Substitutions in a minibinder against adenosine deaminase

The target is adenosine deaminase, with the sequence: MSEDLEPTIVEPHTHIDGAVMISFGAVQTGREALAVETFLELSRYLGQLLTDGVIAEFQPFFFADGQLGDVSGFFLVEGQRAKLDDLRRDEAFVRQMLRASAATDNVRVHTLIAGSDAGRLVNLYREVRAELGLI

The starting binder has the sequence: SRKEKFDKLMEEVKKELIKIVKKGKGIDSFFVVAIAATLGYKIIKFLANKGENSKESFKEIVDFVKEMEKQNKEFKPILKIIEKYFKQ

Modelled complex:
Amino acid sequence: MSEDLEPTIVEPHTHIDGAVMISFGAVQTGREALAVETFLELSRYLGQLLTDGVIAEFQPFFFADGQLGDVSGFFLVEGQRAKLDDLRRDEAFVRQMLRASAATDNVRVHTLIAGSDAGRLVNLYREVRAELGLI
Amino acid sequence: SRKEKFDKLMEEVKKELIKIVKKGKGIDSFFVVAIAATLGYKIIKFLANKGENSKESFKEIVDFVKEMEKQNKEFKPILKIIEKYFKQ
């Protein structure tokens, strides 16, 4: 009689506690072909990071109504906070950001709080409000 | 190899997108960059999917390109490239 001890499928890093947002603005005048190449290659690069387990997920986003101020779109890159912090300093990642900056305006890289870090921040906020006598 | 086919697909898509951008008229450069990033992402996600999710991922790519073609017929060659690749 076979046991229900089937091999446990260990899901790789479904826990996300960090994210990086790579935002960009308008394509620089006369650099449209460079922008096409740059963003196809960025998607390819992030796909390799996903395959290698460096990141947990990535996806590009664009505003349906044009752009938000000087932001036309962004890549959201999710994963473990520590790995993403290392990634931001990695030469290959920096090279991709420099290519994006040569093709589009206002390239910015922002570290975002997610998952357990967001929960921890909410708890800290509650603690501070208690300390101040607001709750 | 699968990597070699992927590289060829990406190169063909890139060349066609660059042709569209170089024509210039009637196409917002933001729109073309958004298409390049999104199409790159969708192709990569399709290649990461194996088994039953492949049909859904392929449909998403085709639907995306058909939507682009509604706005500009210049995107029709990209649809042909994608259909050719997935019939091999």

All structures and binding outcomes described here are predicted by computation rather than measured.

1. The first variant gives the binder glutamate in place of Val21, which touches target Glu32, and glutamine in place of Tyr41, which lies along target Phe58, Gln59 and Pro60. It is predicted to bind worse than the starting design, which remains the current lead. Gln41 hydrogen-bonds to the target's Phe58 backbone, but losing the ring and placing Glu21 beside a like charge may outweigh that bond.

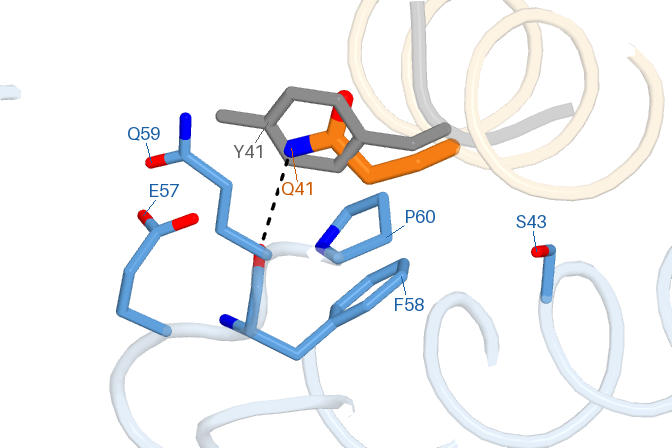
Glutamine (orange) in place of binder Tyr41 (gray), with target Phe58, Gln59 and Pro60 (blue). Dashes in these pictures mark polar contacts in a single prediction; the text goes by what most predictions agree on, which may be fewer bonds.

2. Isoleucine in place of Met10, which contacts target Leu40, accompanies phenylalanine in place of Ile18, which contacts target Ala33 and Val36. The pair is predicted to weaken binding and is dropped. Both positions keep their partners, so the contacts offer no clear explanation.

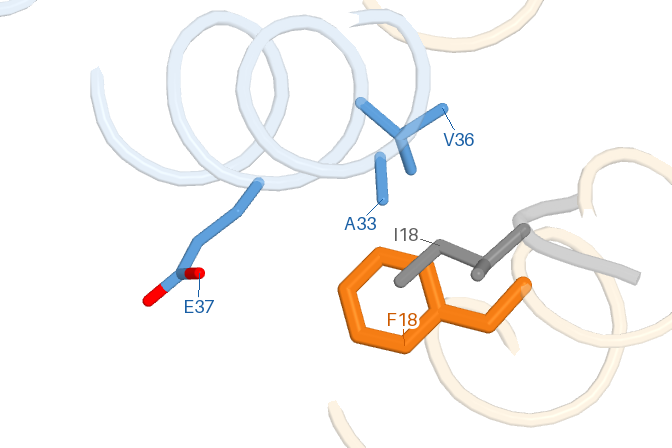
Phenylalanine in place of binder Ile18, with target Ala33, Val36 and Glu37.

3. The binder takes glutamate in place of Ala34, which touches target Phe62, and tryptophan in place of Tyr41, which covers target Phe58 through Pro60. This variant is predicted to bind better and becomes the current lead. Those contacts persist, Trp41 hydrogen-bonds to the target's Phe58 backbone, and binder Lys14 gains a salt bridge with target Glu41. Tryptophan may suit this strand by combining a broad ring with a hydrogen-bond donor, although neither substitution is tested alone.

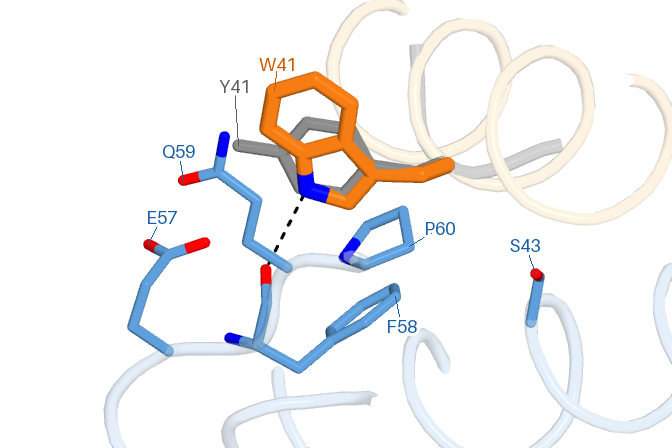
Tryptophan in place of binder Tyr41, with target Phe58, Gln59 and Pro60.

4. Asparagine in place of Ser29, which rests against target Glu32, comes with phenylalanine in place of Glu34, against target Phe62. Together they are expected to hurt, and neither is kept. Asn29 exchanges its partner for a hydrogen bond to the target's Val27 backbone, while Phe34 still meets target Phe62. The exchange or the added bulk could be responsible.

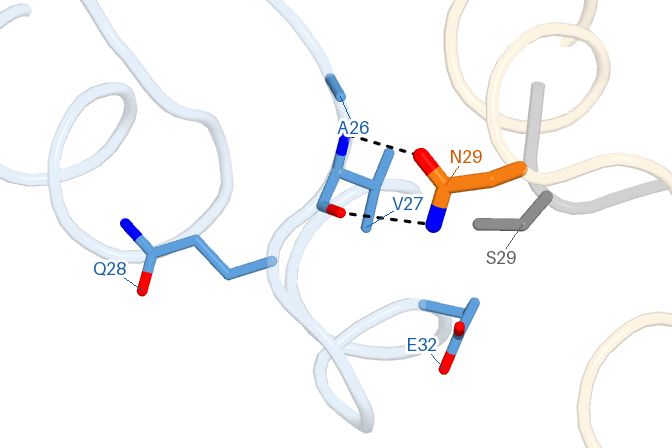
Asparagine in place of binder Ser29, with target Val27 and Glu32.

5. This variant has glycine in place of Leu17, which touches target Val36, and leucine in place of Ala37, which touches target Pro60 and Phe75 and hydrogen-bonds through its backbone to target Ser43. It is predicted to bind much worse and is discarded. Gly17 nearly loses contact, while Leu37 reaches more aromatic residues but loses the hydrogen bond. Leucine may crowd the site, and glycine may loosen the binder's first helix.

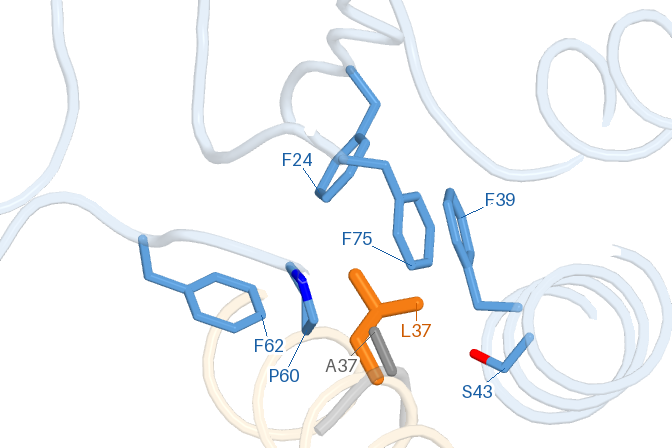
Leucine in place of binder Ala37, with target Phe24, Phe39, Phe62 and Phe75.

6. Methionine in place of Lys14, which touches target Glu37 and Leu40 and forms a salt bridge with target Glu41, joins serine in place of Ala37, beside target Pro60 and Phe75. The pair is predicted to be harmless, and the current lead stands. Met14 keeps the same neighbors without the bridge. Ser37 loses the backbone hydrogen bond but adds target Phe62, and is probably small enough to fit.

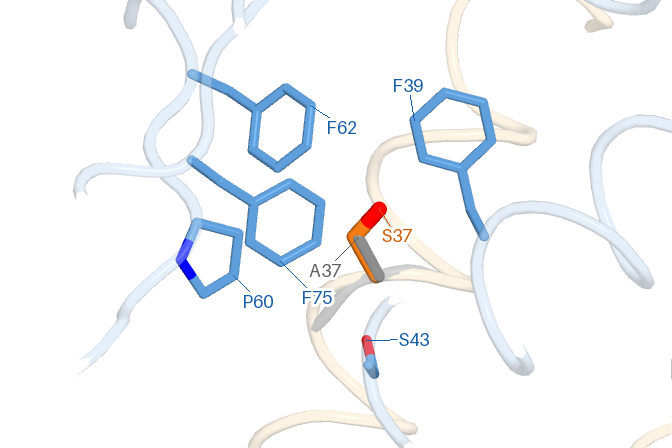
Serine in place of binder Ala37, with target Pro60, Phe62 and Phe75.

7. The second helix receives glycine in place of Ala36, which grazes target Val36, Phe39 and Leu40, and lysine in place of Ala37, beside target Pro60 and Phe75. These substitutions are predicted to be very harmful and are dropped. Gly36 only skims target Leu40, while Lys37 extends to target Phe24 and Phe39. Burying a long, charged side chain among rings is probably costly, and glycine may destabilize the helix.

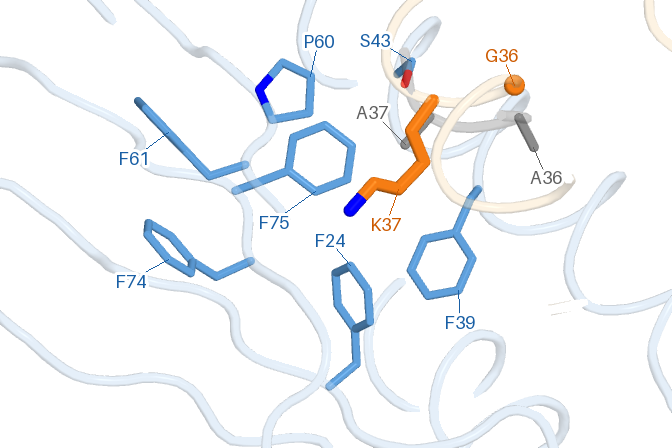
Lysine in place of binder Ala37 and glycine in place of Ala36, with target Phe24, Phe39 and Phe75.

8. Methionine in place of Ile18, which meets target Ala33 and Val36, is paired with phenylalanine in place of Val33, which sits among target Phe24, Phe39 and Phe62. Binding is predicted to weaken greatly, so the current lead stays. Met18 shifts to target Glu37, Phe33 adds target Val27 and Ala35, and binder Ala37 loses target Phe75. The larger ring may prop the second helix away from its seat.

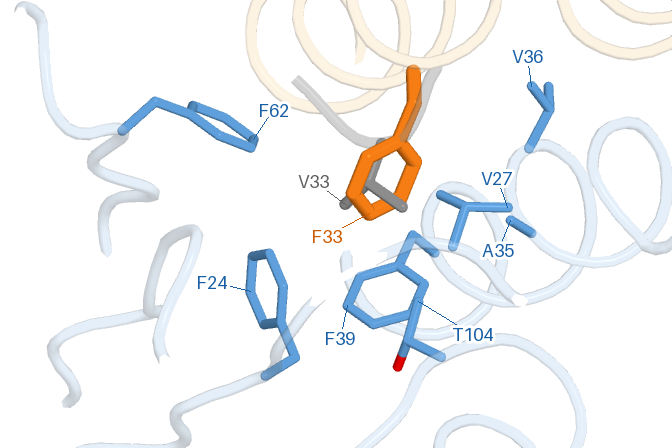
Phenylalanine in place of binder Val33, with target Phe24, Phe39 and Phe62.

9. Lysine in place of Arg2, which has no lasting target contact, accompanies methionine in place of Lys14, the salt-bridge partner of target Glu41. The variant is predicted to bind about as well as the current lead and is not adopted. Lys2 remains unengaged, and Met14 lies against target Glu37, Leu40 and Glu41, where its packing may offset the lost bridge.

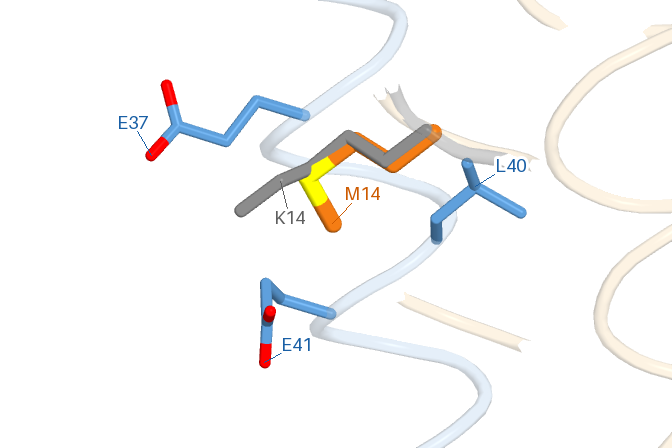
Methionine in place of binder Lys14, with target Glu37, Leu40 and Glu41.

10. The binder takes valine in place of Glu34, which touches target Phe62, and leucine in place of Ala36, which skims target Val36, Phe39 and Leu40. The combination is expected to hurt badly and is discarded. No reliable bound arrangement emerges, so new contacts cannot be assigned. Leucine may simply lack room against the target helix.

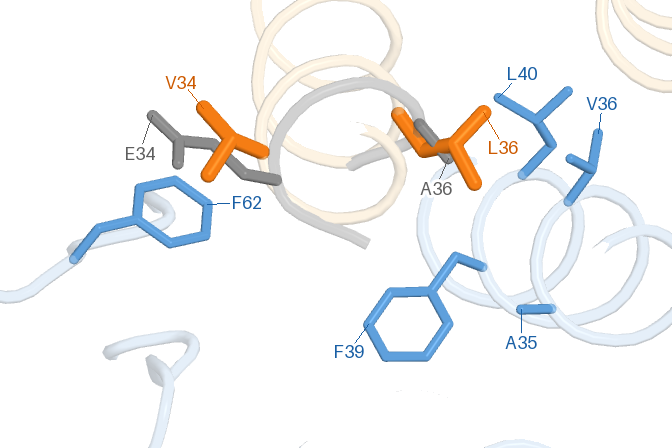
Leucine in place of binder Ala36 and valine in place of Glu34, with target Phe39, Leu40 and Phe62.

11. Leucine in place of Phe6, which touches target Arg44, joins methionine in place of Lys14, beside target Glu37, Leu40 and Glu41. The pair is predicted to strengthen binding, and both enter the current lead. Leu6 makes no lasting contact, while Met14 keeps its neighbors without the salt bridge. The contacts do not explain the gain. Earlier Met14 variants are neutral, which points toward Leu6 without isolating it.

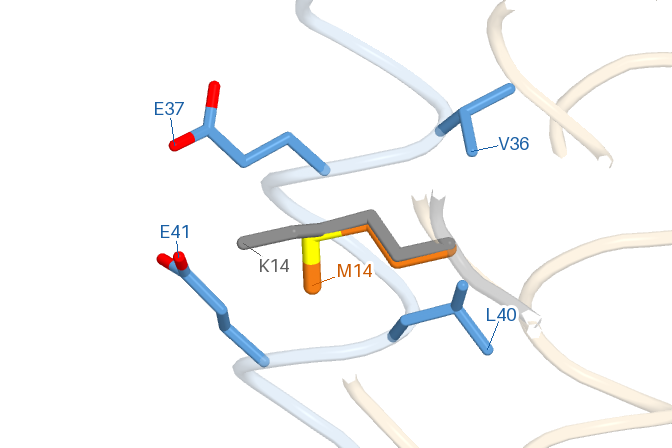
Methionine in place of binder Lys14, with target Val36, Glu37, Leu40 and Glu41.

12. This variant carries serine in place of Ala37, against target Pro60, Phe62 and Phe75, and valine in place of Ile44, against target Arg44, Gly47 and Phe58. Predicted binding is essentially unchanged, and neither is kept. Ser37 preserves its contacts, while Val44 loses target Arg44, which binder Leu6 picks up. Both changes in size seem modest enough to be accommodated.

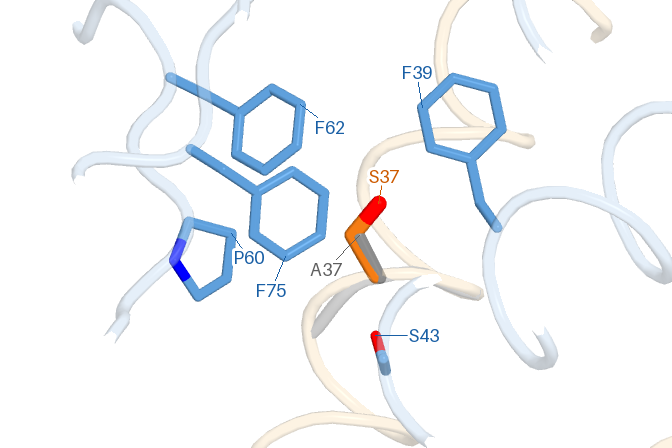
Serine in place of binder Ala37, with target Ser43, Pro60, Phe62 and Phe75.

13. Asparagine in place of Val32, which touches target Glu32, comes with leucine in place of Val33, among target Phe24, Phe39 and Phe62. The variant is predicted to bind far worse and is set aside. Asn32 only brushes target Val36, Leu33 adds target Val27 and Ala35, and binder Ser29 loses a hydrogen bond to target Glu32. As with phenylalanine, extra bulk at binder position 33 may disturb the packing nearby.

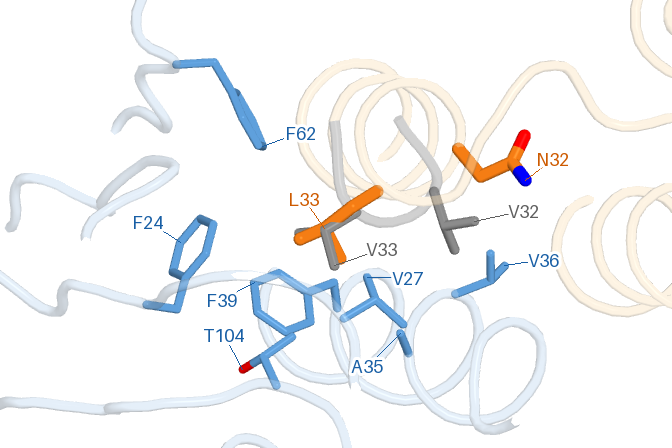
Leucine in place of binder Val33 and asparagine in place of Val32, with target Phe24, Val36 and Phe39.

14. The binder receives histidine in place of Leu17, which touches target Val36, and alanine in place of Val65, a third-helix residue without lasting target contact. These substitutions are predicted to be harmful and are dropped. His17 keeps its partner and Ala65 gains none, but the binder shifts and loses contacts with target Glu32 and Glu41. Altered packing within the binder may cause the movement.

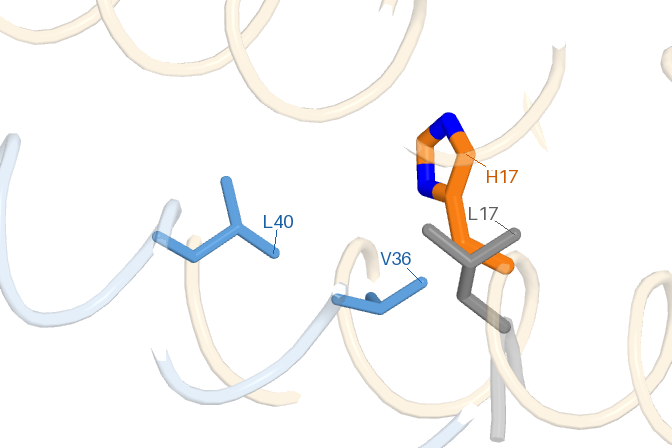
Histidine in place of binder Leu17, with target Val36 and Leu40.

15. Asparagine in place of Val21, which contacts target Glu32, Ala33 and Val36, accompanies leucine in place of Ala36, which lightly meets target Val36, Phe39 and Leu40. The pair is predicted to weaken binding severely and is discarded. The binder's placement is too uncertain to give contacts. Both variants with this result contain Leu36, which suggests crowding there, although each carries another substitution.

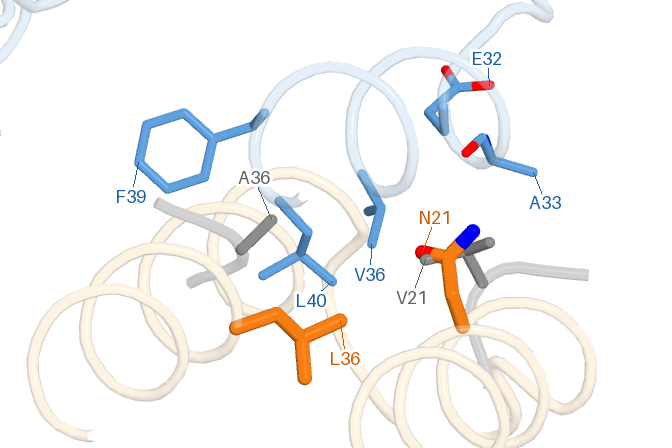
Asparagine in place of binder Val21 and leucine in place of Ala36, with target Glu32, Val36 and Leu40.

16. Leucine in place of Ala37, against target Pro60, Phe62 and Phe75, joins valine in place of Thr38, which grazes target Pro60 and Phe62. They are expected to hurt greatly, and the current lead stands. Val38 meets target Phe62, while Leu37 reaches target Phe24 and Phe39 but loses Pro60. The likely reading is again that binder position 37 has little spare room.

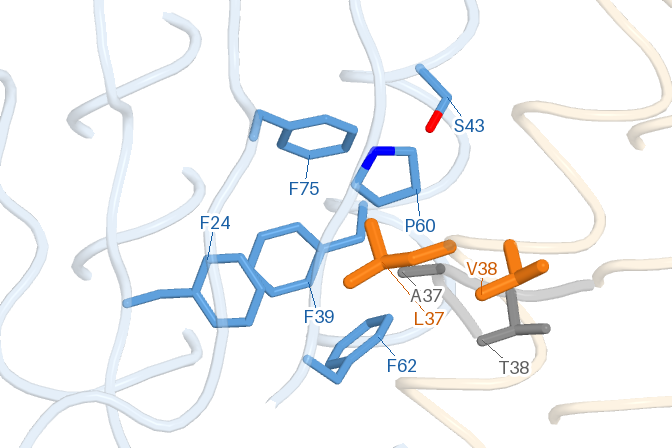
Leucine in place of binder Ala37 and valine in place of Thr38, with target Pro60, Phe62 and Phe75.

17. This variant has histidine in place of Phe30, which touches target Gly66, and leucine in place of Glu34, which touches target Phe62. The pair is predicted to be harmless but is not carried forward. His30 has no lasting contact and Leu34 keeps its partner, suggesting that neither the Phe30 contact nor the Glu34 charge is essential.

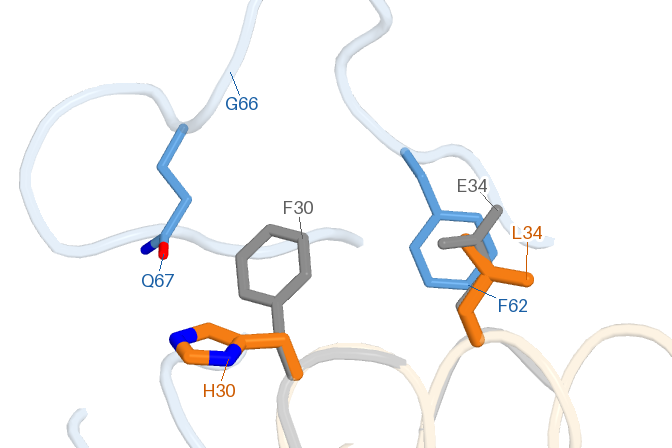
Leucine in place of binder Glu34 and histidine in place of Phe30, with target Phe62 and Gly66.

18. Asparagine in place of Ser29, which hydrogen-bonds to target Glu32, is paired with isoleucine in place of Glu34, beside target Phe62. The variant is predicted to bind worse and is dropped. Asn29 keeps the bond and adds target Val27, while Ile34 keeps its partner, so these contacts explain little. Both Asn29 variants fare worse, hinting that serine fits better, but both also alter binder position 34.

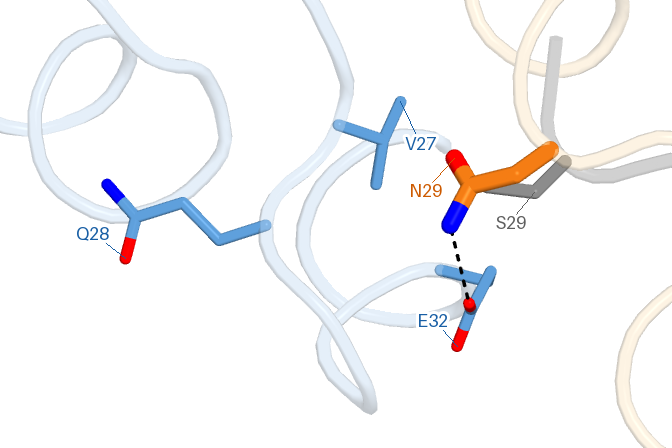
Asparagine in place of binder Ser29, with target Val27, Gln28 and Glu32.

The best design overall is variant 11, which is predicted to bind far better than the start, with a confidently modelled interface. It carries leucine in place of Phe6, methionine in place of Lys14, glutamate in place of Ala34 and tryptophan in place of Tyr41.

Its sequence is: SRKEKLDKLMEEVMKELIKIVKKGKGIDSFFVVEIAATLGWKIIKFLANKGENSKESFKEIVDFVKEMEKQNKEFKPILKIIEKYFKQ

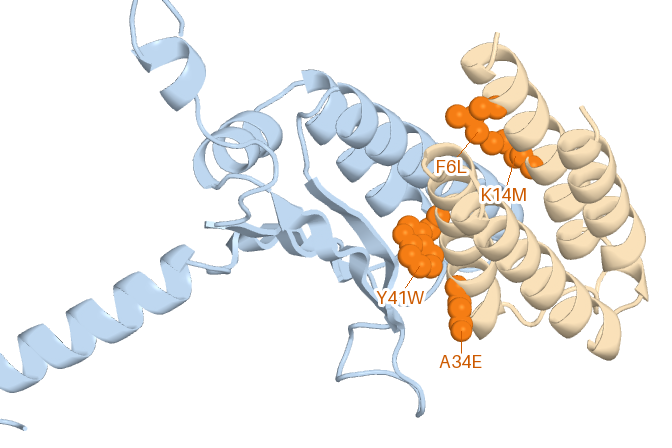
The final complex, with the target pale blue, the binder pale orange and the substituted side chains as orange spheres.

The predictions favor a binder whose second helix sets compact side chains against the target's aromatic patch: valine at position 33, among target Phe24, Phe39 and Phe62, and alanine or serine at 37, against target Pro60 and Phe75. They also favor alanine at binder position 36 and, apparently, tryptophan at 41, which covers the target strand and bonds to its backbone. Binder Ser29, Asp7 and Lys45 make polar links to target Glu32, Arg44 and Glu57 respectively, though the last two links are untested.

On the binder's first helix, the predictions favor nonpolar Met10, Met14, Leu17, Ile18 and Val21 along the target helix bearing Val36 and Leu40, with lysine also tolerated at binder position 14. Within the limits of paired substitutions, they argue against larger side chains at binder positions 33 and 36, leucine or lysine at 37, glycine or histidine at 17, asparagine at 29, and a negative charge facing target Glu32.